# Antibody substitutions at a helix and sheet edge of acetolactate synthase small subunit

The binder covered a patch of the Vulcanisaeta acetolactate synthase small subunit where a helix runs beside the edge of a β-sheet, with nonpolar side chains set among charged and polar ones. All structures and outcomes here were computed rather than measured.

Target sequence: MSYSNFSIEFTIINDVNPLDAVVRAMNVLRRGKVTIRHITVDMSDSAIRVSVKASGEEDEVRWICNKLDKLYDIVNVKYMPEEVQPNKVVIRNG

Starting antibody Fv: VH: EVQLVQSGAEVKKPGSSVKVSCKASGGTFRIYRYSWVRQAPGQGLEWMGVILPLDGEANYAQKFQGRVTITADESTSTAYMELSSLRSEDTAVYYCARQRKRSRYSGLEYWGQGTLVTVSS VL: NFMLTQPHSVSESPGKTVTISCTRSSGSFEESPAQWYQQRPGSAPTTVIYENNKRPSGVPDRFSGSIDSSSNSASLTISGLKTEDEADYYCQSSEFFSPNLVFGGGTKLTVL

Backbone model:
């Protein structure tokens, strides 16, 4: 496996202590041996959506995802190669 | 107490489709994975696929890719499995089952009663 | 992609101990634990062991599970066999970091 860019996405549900659950998830990311470039945490719903852009070895990303997946708070974890910015958006002004 | 109740037995002709329902009660529907597992007469358990209702994401065993569609309806707490292009070898009891914990490694705990689908001319 | 291999059948006398094996072709049970299901004729499966060695509430303590990394296997052990233990037993595990499940071929336990 080579060093590359990945998107990691997961959902947190903890109705009692939602911010604590976010902190536990961030600690997993911190312990991972990857470079974190971007994190978005959307807390607008009881299902907290987290998106991470990271660079590193795929084995390290898999380790992070496995650790996240074992947290009680986490419902779904997935990762994918980050899309290289091809022609993914065409913005048009009227 | 979590219970899974499936739709009744069906008899189908080759080439048709079947859609089996699995209504969940007694627990939180949208945050647990529901698998579909079938068992042909005298045979073992065969995993077909899984859905997480929260985001509607389904994953399928390669053998069934292209013929199976698994969906979930949060408003009725019901998971569905549709198998198309039926053949006689699709005759089986079809089970839905919910994972024990939110972690994917905890296995299945709650099983529906099974739905017999018979495919015959 | 991996397989789980179980013996087709095992038998033992009431009161004795039986062990049913489940060998994993690749990956490990440390990363993706084994589950064990009991199925009686005409019934849905029920869990007797989850996460390698844990018992659900209501499952007797004579049911136990273990794993062995050197042989890459999981084992279901039933001590003090009773005639009611006669059933098919399936091991199950997952692909590493995947929602996909894999079942063993099943083992018919006969209590003579």

Numbering is sequential along each chain. Binder residues are marked heavy or light, and unmarked residues belong to the target. Each step was made on the incumbent, the best design up to that point.

## Step 1: heavy S103L + light F96P

Heavy S103 grazed D69, while light F96 lay against R62 and N66 on the helix. In summary, the pair was a predicted setback, and the start remained the incumbent. No reliable pose emerged. Proline may have cost CDR-L3 both aromatic packing and its shape, though the leucine could share the blame.

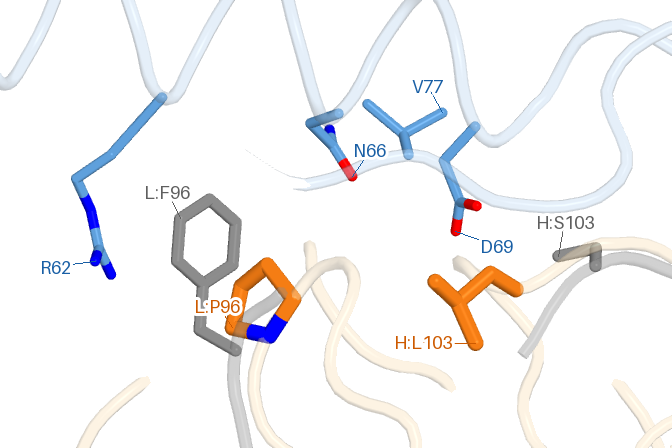
Heavy S103L + light F96P laid onto the earlier pose near R62, N66 and D69, with old side chains gray, new ones orange and target residues blue. Each close-up shows one of several predicted models, with close polar atoms joined by dashes; the text counts only contacts that most of the models share.

## Step 2: heavy L54F + heavy Y105F + light F97Y

Heavy L54 touched T11 and V75, heavy Y105 brushed N66 and D69, and light F97 nestled among C65, V77, K78 and Y79. Against the target, this variant was a computed regression from the incumbent. Its placement was uncertain, but added bulk at either packed position could have crowded the interface.

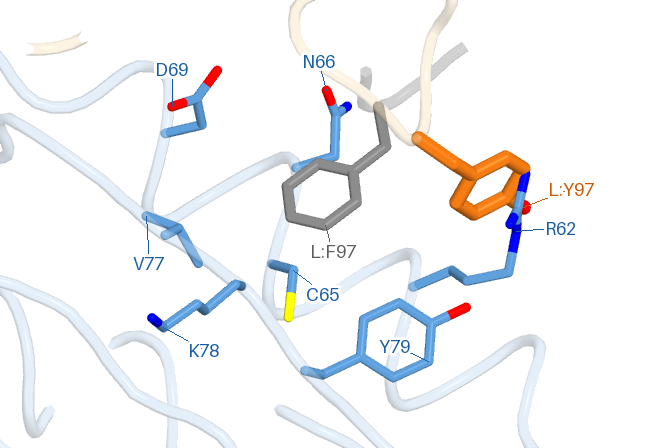
Light F97Y superimposed on the earlier pose, with C65, V77, K78 and Y79.

## Step 3: heavy R33L + heavy R104V + light E31D

Heavy R33 hydrogen-bonded to N76 and the V75 backbone, heavy R104 formed a salt bridge with D69, and light E31 had no lasting contact. Introduced together, the substitutions improved predicted affinity and were carried forward.

The pose shifted. The new leucine and valine only skimmed N76, while light D31 made a salt bridge with R62. Heavy L54 left V75 and reached A47, and heavy D55 switched its hydrogen bond from N76 to T11. Shedding the long arginines may have let the loops settle better, but no substitution was tested alone.

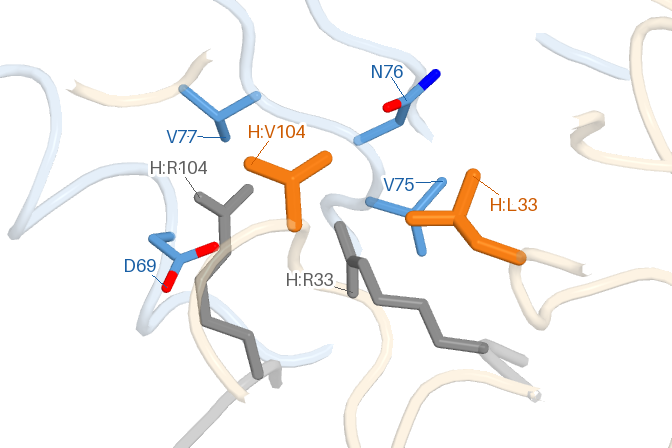
Heavy R33L + heavy R104V beside D69, V75, N76 and V77.

## Step 4: light F96H

Light F96 now rested on R62, C65 and Y79. The prediction for histidine amounted to a large setback, with no dependable pose. A smaller, more polar ring was probably a poor match for the cysteine, the tyrosine ring and the aliphatic stem of the arginine.

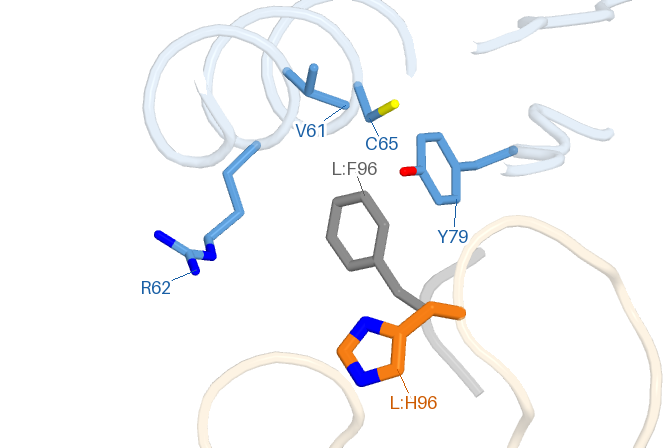
Light F96H overlaid on the earlier pose near R62, C65 and Y79.

## Step 5: light P99Y

Light P99 in CDR-L3 leaned on K78. With tyrosine there, modelled binding fell far behind the incumbent. The new residue kept that contact, packed against N76 and hydrogen-bonded to its backbone, but light F96 lost C65. Proline's restraint on the loop may have mattered more than the added contacts.

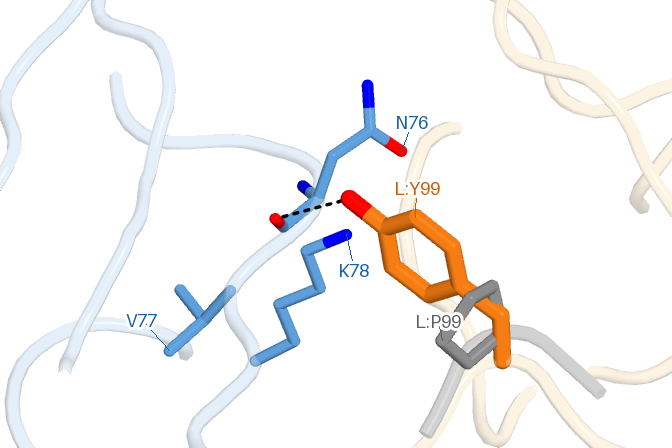
Light P99Y with N76, V77 and K78.

## Step 6: heavy L54F

Heavy L54 in CDR-H2 sat on the sheet against I13 and A47. Introduced alone, phenylalanine severely compromised predicted affinity. The complex could not be placed reliably, but a long, rigid ring plausibly fitted this small hydrophobic patch less well than leucine.

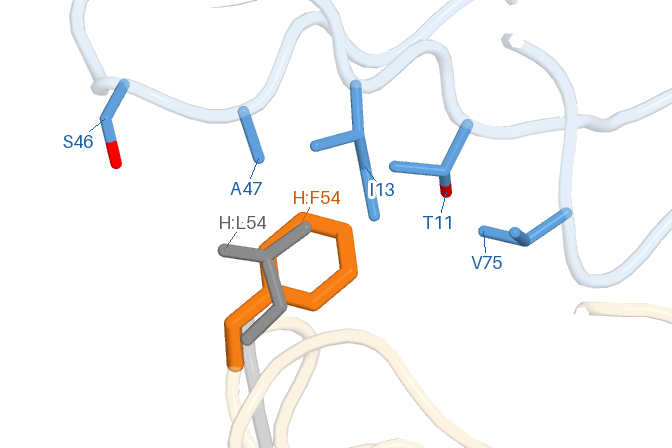
Heavy L54F among T11, I13, A47 and V75.

## Step 7: heavy L54K + heavy N59D + heavy S103G

Heavy L54 covered I13 and A47, heavy N59 just reached K78, and heavy S103 hydrogen-bonded to D69. In sum, these changes were a major computed setback, leaving no trustworthy pose. Lysine brought charge to a nonpolar patch, and glycine removed a hydroxyl while freeing the CDR-H3 backbone. Either could have outweighed any attraction between the aspartate and K78.

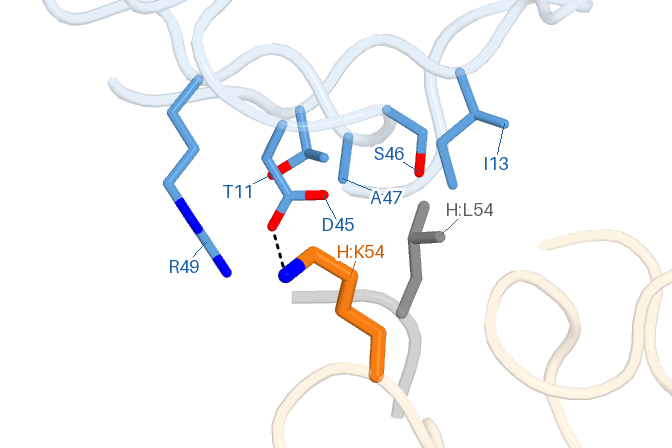
Heavy L54K near T11, I13, A47 and R49.

## Step 8: light F96W

The phenyl ring of light F96 contacted R62, C65 and Y79. Against the target, tryptophan was predicted to be a steep regression from the incumbent. No clear binding geometry resulted. Aromatic character alone seemed insufficient, perhaps because the indole was too large for the space.

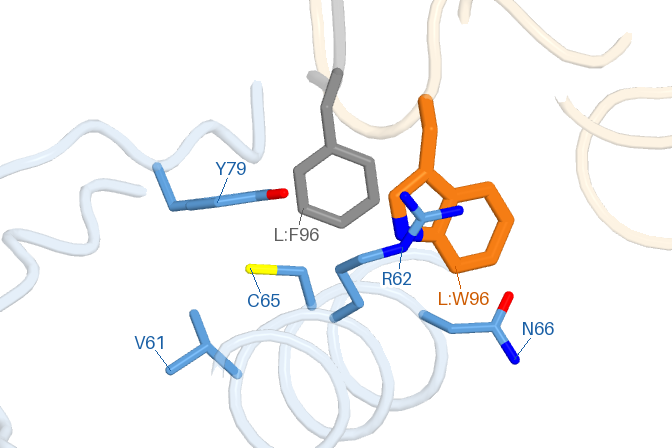
Light F96W beside R62, C65, N66 and Y79.

## Step 9: heavy R102E + light D31P

Heavy R102 hydrogen-bonded to the Y72 backbone, lay across V75 and paired its main chain with that of N76. Light D31 held the salt bridge to R62. Placed in the binder, these substitutions sharply reduced expected affinity, and the pose was unresolved. A glutamate side chain cannot donate to a backbone carbonyl, and proline has no charge to offer R62, so both may have contributed.

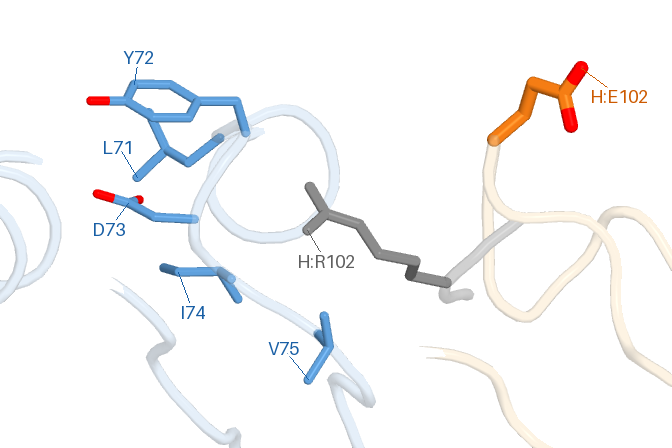
Heavy R102E laid onto the earlier pose near Y72, D73 and V75.

## Step 10: light F96Y

Light F96 still met R62, C65 and Y79, and tyrosine added only a hydroxyl. The computed verdict was a large setback, without a convincing pose. Taken with histidine and tryptophan, this suggested a site sensitive to both the size and the polarity of the ring.

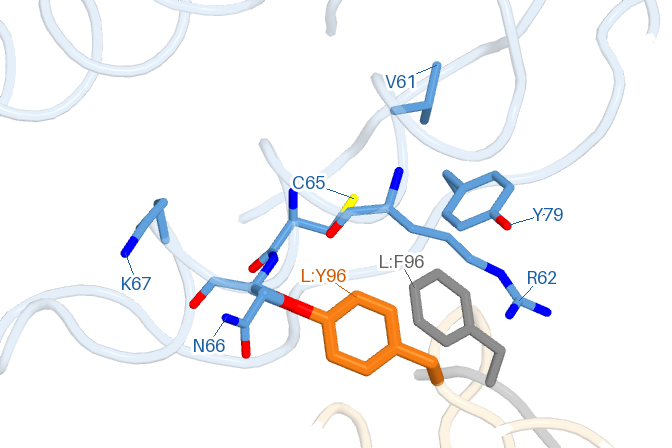
Light F96Y with R62, C65, N66 and Y79.

## Step 11: heavy Q99K + light D31Q

Heavy Q99 in CDR-H3 had no persistent target contact, whereas light D31 in CDR-L1 paired with R62. In modelled binding, the variant was a large improvement on the incumbent and replaced it.

Light Q31 exchanged the salt bridge for a hydrogen bond to R62, and heavy K99 found no steady partner on the target. Heavy V104 gained packing on N76 and V77, as did heavy D55 on T11. Meanwhile light F96 lost C65 and Y79, and heavy R102 lost its main-chain bond to N76. These mixed changes did not explain so large a gain or show which substitution was responsible.

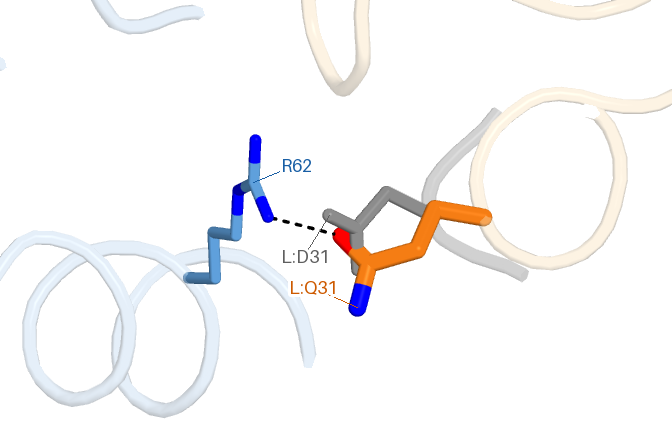
Light D31Q next to R62.

## Step 12: heavy D55I + heavy E57D + heavy N59Y

In CDR-H2, heavy D55 hydrogen-bonded to T11 and formed a salt bridge with R49. Heavy E57, although near the like charge of E9, paired with R49, K78 and K88, and heavy N59 hydrogen-bonded to K78. Introducing the substitutions left predicted affinity badly compromised.

Isoleucine still packed on T11 and R49 but lacked the charge, and the shorter aspartate bridged only to R49. Tyrosine kept a hydrogen bond to K78 and lay against both lysines. The extra packing apparently could not repay the lost charge pairing.

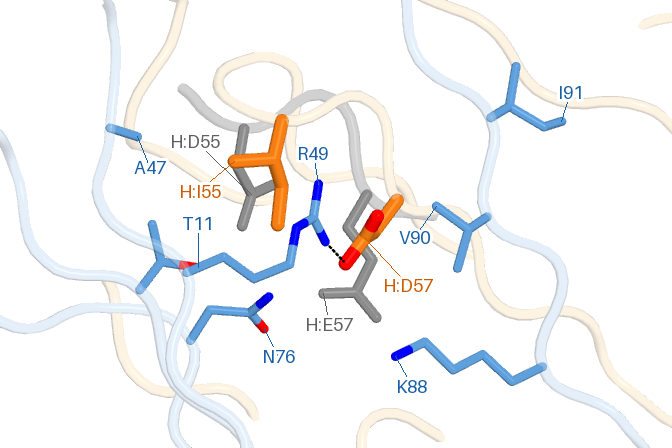
Heavy D55I + heavy E57D near T11, R49 and K88.

## Step 13: heavy D55Y + heavy E57Q + light F96D

Heavy D55 and heavy E57 engaged the basic patch around R49, and light F96 rested on R62. Overall, replacing them was a severe predicted setback. No credible pose was obtained, but losing both acids and the phenyl ring probably weakened separate parts of the interface at once.

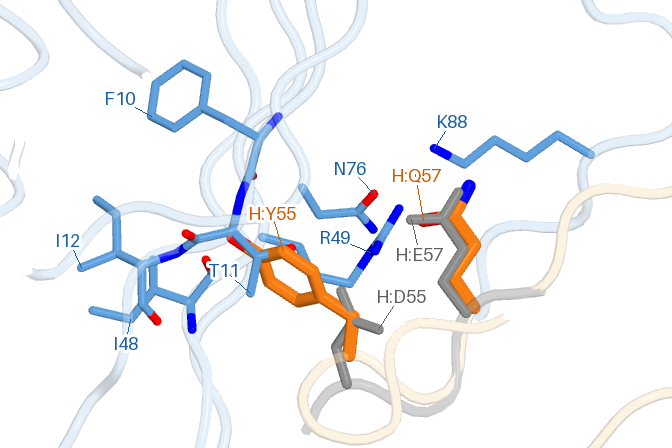
Heavy D55Y + heavy E57Q superimposed on the earlier pose near T11, R49 and K88.

## Step 14: heavy S103N + light P99Y

Heavy S103 hydrogen-bonded to D69, and light P99 touched K78. Against the target, this pair regressed far from the incumbent in the prediction. The binder moved, leaving the asparagine scarcely in reach of D69. Tyrosine bonded to the backbones of N76 and V77, but heavy L52 lost T11 and heavy N59 lost its bond to K78. Since the tyrosine had already fared poorly alone, it may have accounted for much of the loss.

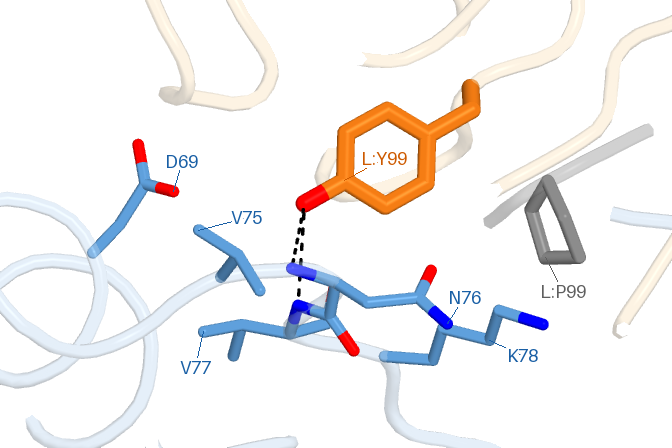
Light P99Y beside N76, V77 and K78.

## Step 15: heavy Y105I

Heavy Y105 in CDR-H3 made only glancing contact with N66 and D69. Introduced into the binder, isoleucine improved computed affinity, and this variant became the incumbent.

The isoleucine had no steady target contact itself. However, heavy L52 gained V75, heavy R102 recovered its main-chain bond to N76, and light F96 regained C65, while heavy D55 lost packing on T11 and heavy V104 on V77. The benefit was probably indirect, with the smaller side chain letting neighbouring loops seat better.

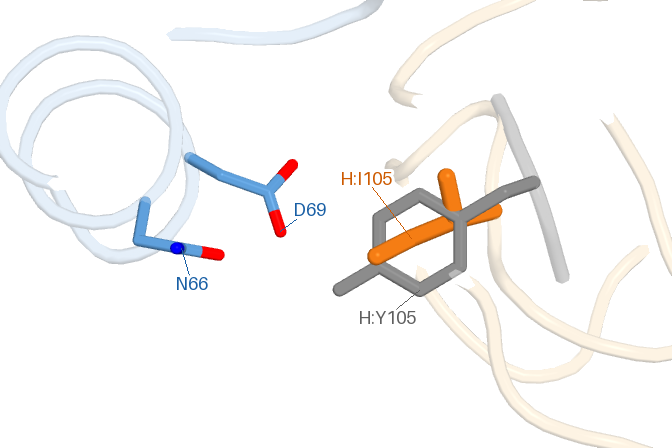
Heavy Y105I with N66 and D69.

## Step 16: light F97L

Light F97 lay between helix and strand, touching C65, N66, D69, V77, K78 and Y79, with a main-chain hydrogen bond to Y79. In short, leucine was a large predicted setback. It kept only C65 and D69 on the helix, the pose shifted, and heavy L52 and heavy D55 lost contacts with T11. Leucine was seemingly too small to span the groove.

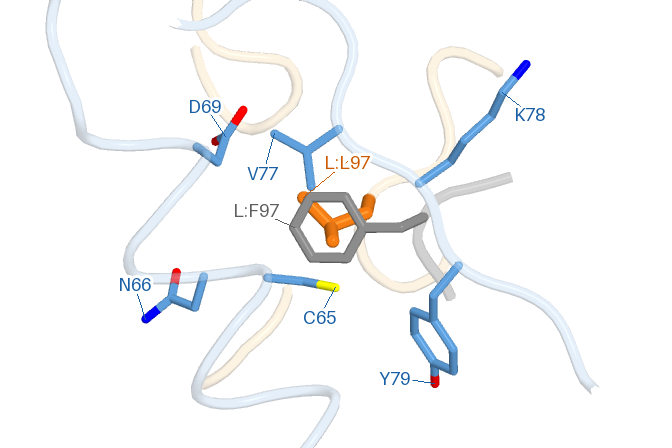
Light F97L among C65, N66, D69, V77, K78 and Y79.

## Step 17: heavy S103T + light P99W

Heavy S103 still bonded to D69, and light P99 lay against K78. Modelled against the target, the variant was a marked regression, far below the incumbent. Threonine packed on D69 without the hydrogen bond, and tryptophan bonded to the N76 and V77 backbones. The pose shifted, and heavy L52 lost T11 and V75. As with tyrosine, a bulky replacement for proline may have disturbed the fit, although the threonine's share remained unknown.

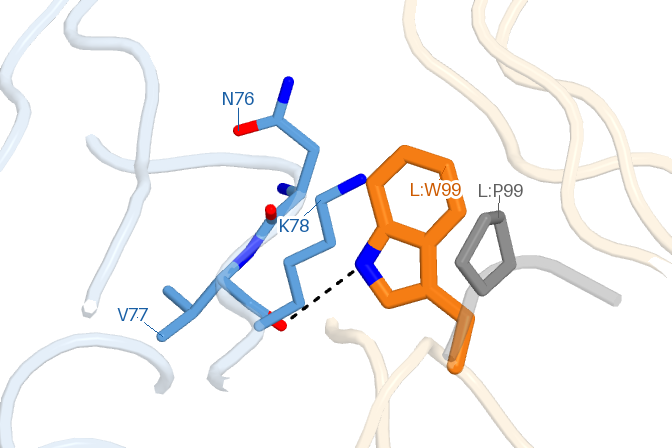
Light P99W near N76, V77 and K78.

## The best design and what the predictions favored

The step 15 design ranked best, with a confidently modelled interface and predicted binding far better than the start. It carried heavy R33L + Q99K + R104V + Y105I and light E31Q.

Final sequence: VH: EVQLVQSGAEVKKPGSSVKVSCKASGGTFRIYLYSWVRQAPGQGLEWMGVILPLDGEANYAQKFQGRVTITADESTSTAYMELSSLRSEDTAVYYCARKRKRSVISGLEYWGQGTLVTVSS VL: NFMLTQPHSVSESPGKTVTISCTRSSGSFEQSPAQWYQQRPGSAPTTVIYENNKRPSGVPDRFSGSIDSSSNSASLTISGLKTEDEADYYCQSSEFFSPNLVFGGGTKLTVL

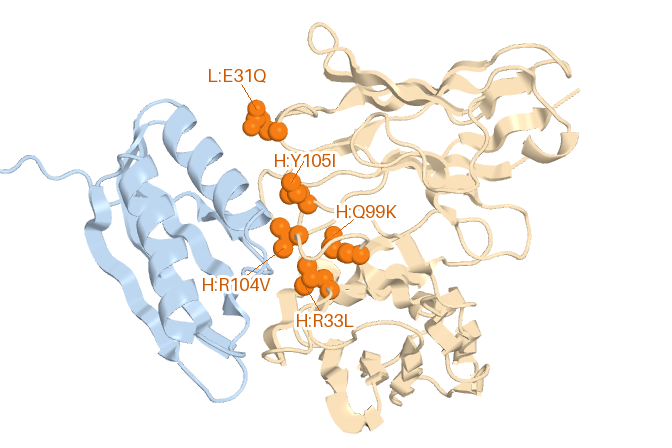
The whole final complex, with the target pale blue, the binder pale orange and side chains that differ from the start as orange spheres.

On the helix side, the predictions favored phenylalanine at light 96, against R62, C65 and Y79, and at light 97, reaching across to the strand. Beside them they favored proline at light 99, while a polar light 31 contacted R62. On the sheet, the preferred arrangement had leucines at heavy 52 and 54, acids at heavy 55 and 57 facing R49 and K78, and asparagine at heavy 59 bonding to K78. In CDR-H3, it had arginine at heavy 102 for the Y72 backbone, serine at heavy 103 for D69, and compact aliphatic residues at heavy 104 and 105. The polar preferences were less certain because they rested on combined substitutions, and heavy 52 was never varied.

The predictions argued against altering either phenylalanine, enlarging heavy 54, stripping the CDR-H2 acids, or putting a large aromatic at light 99, even where it added hydrogen bonds.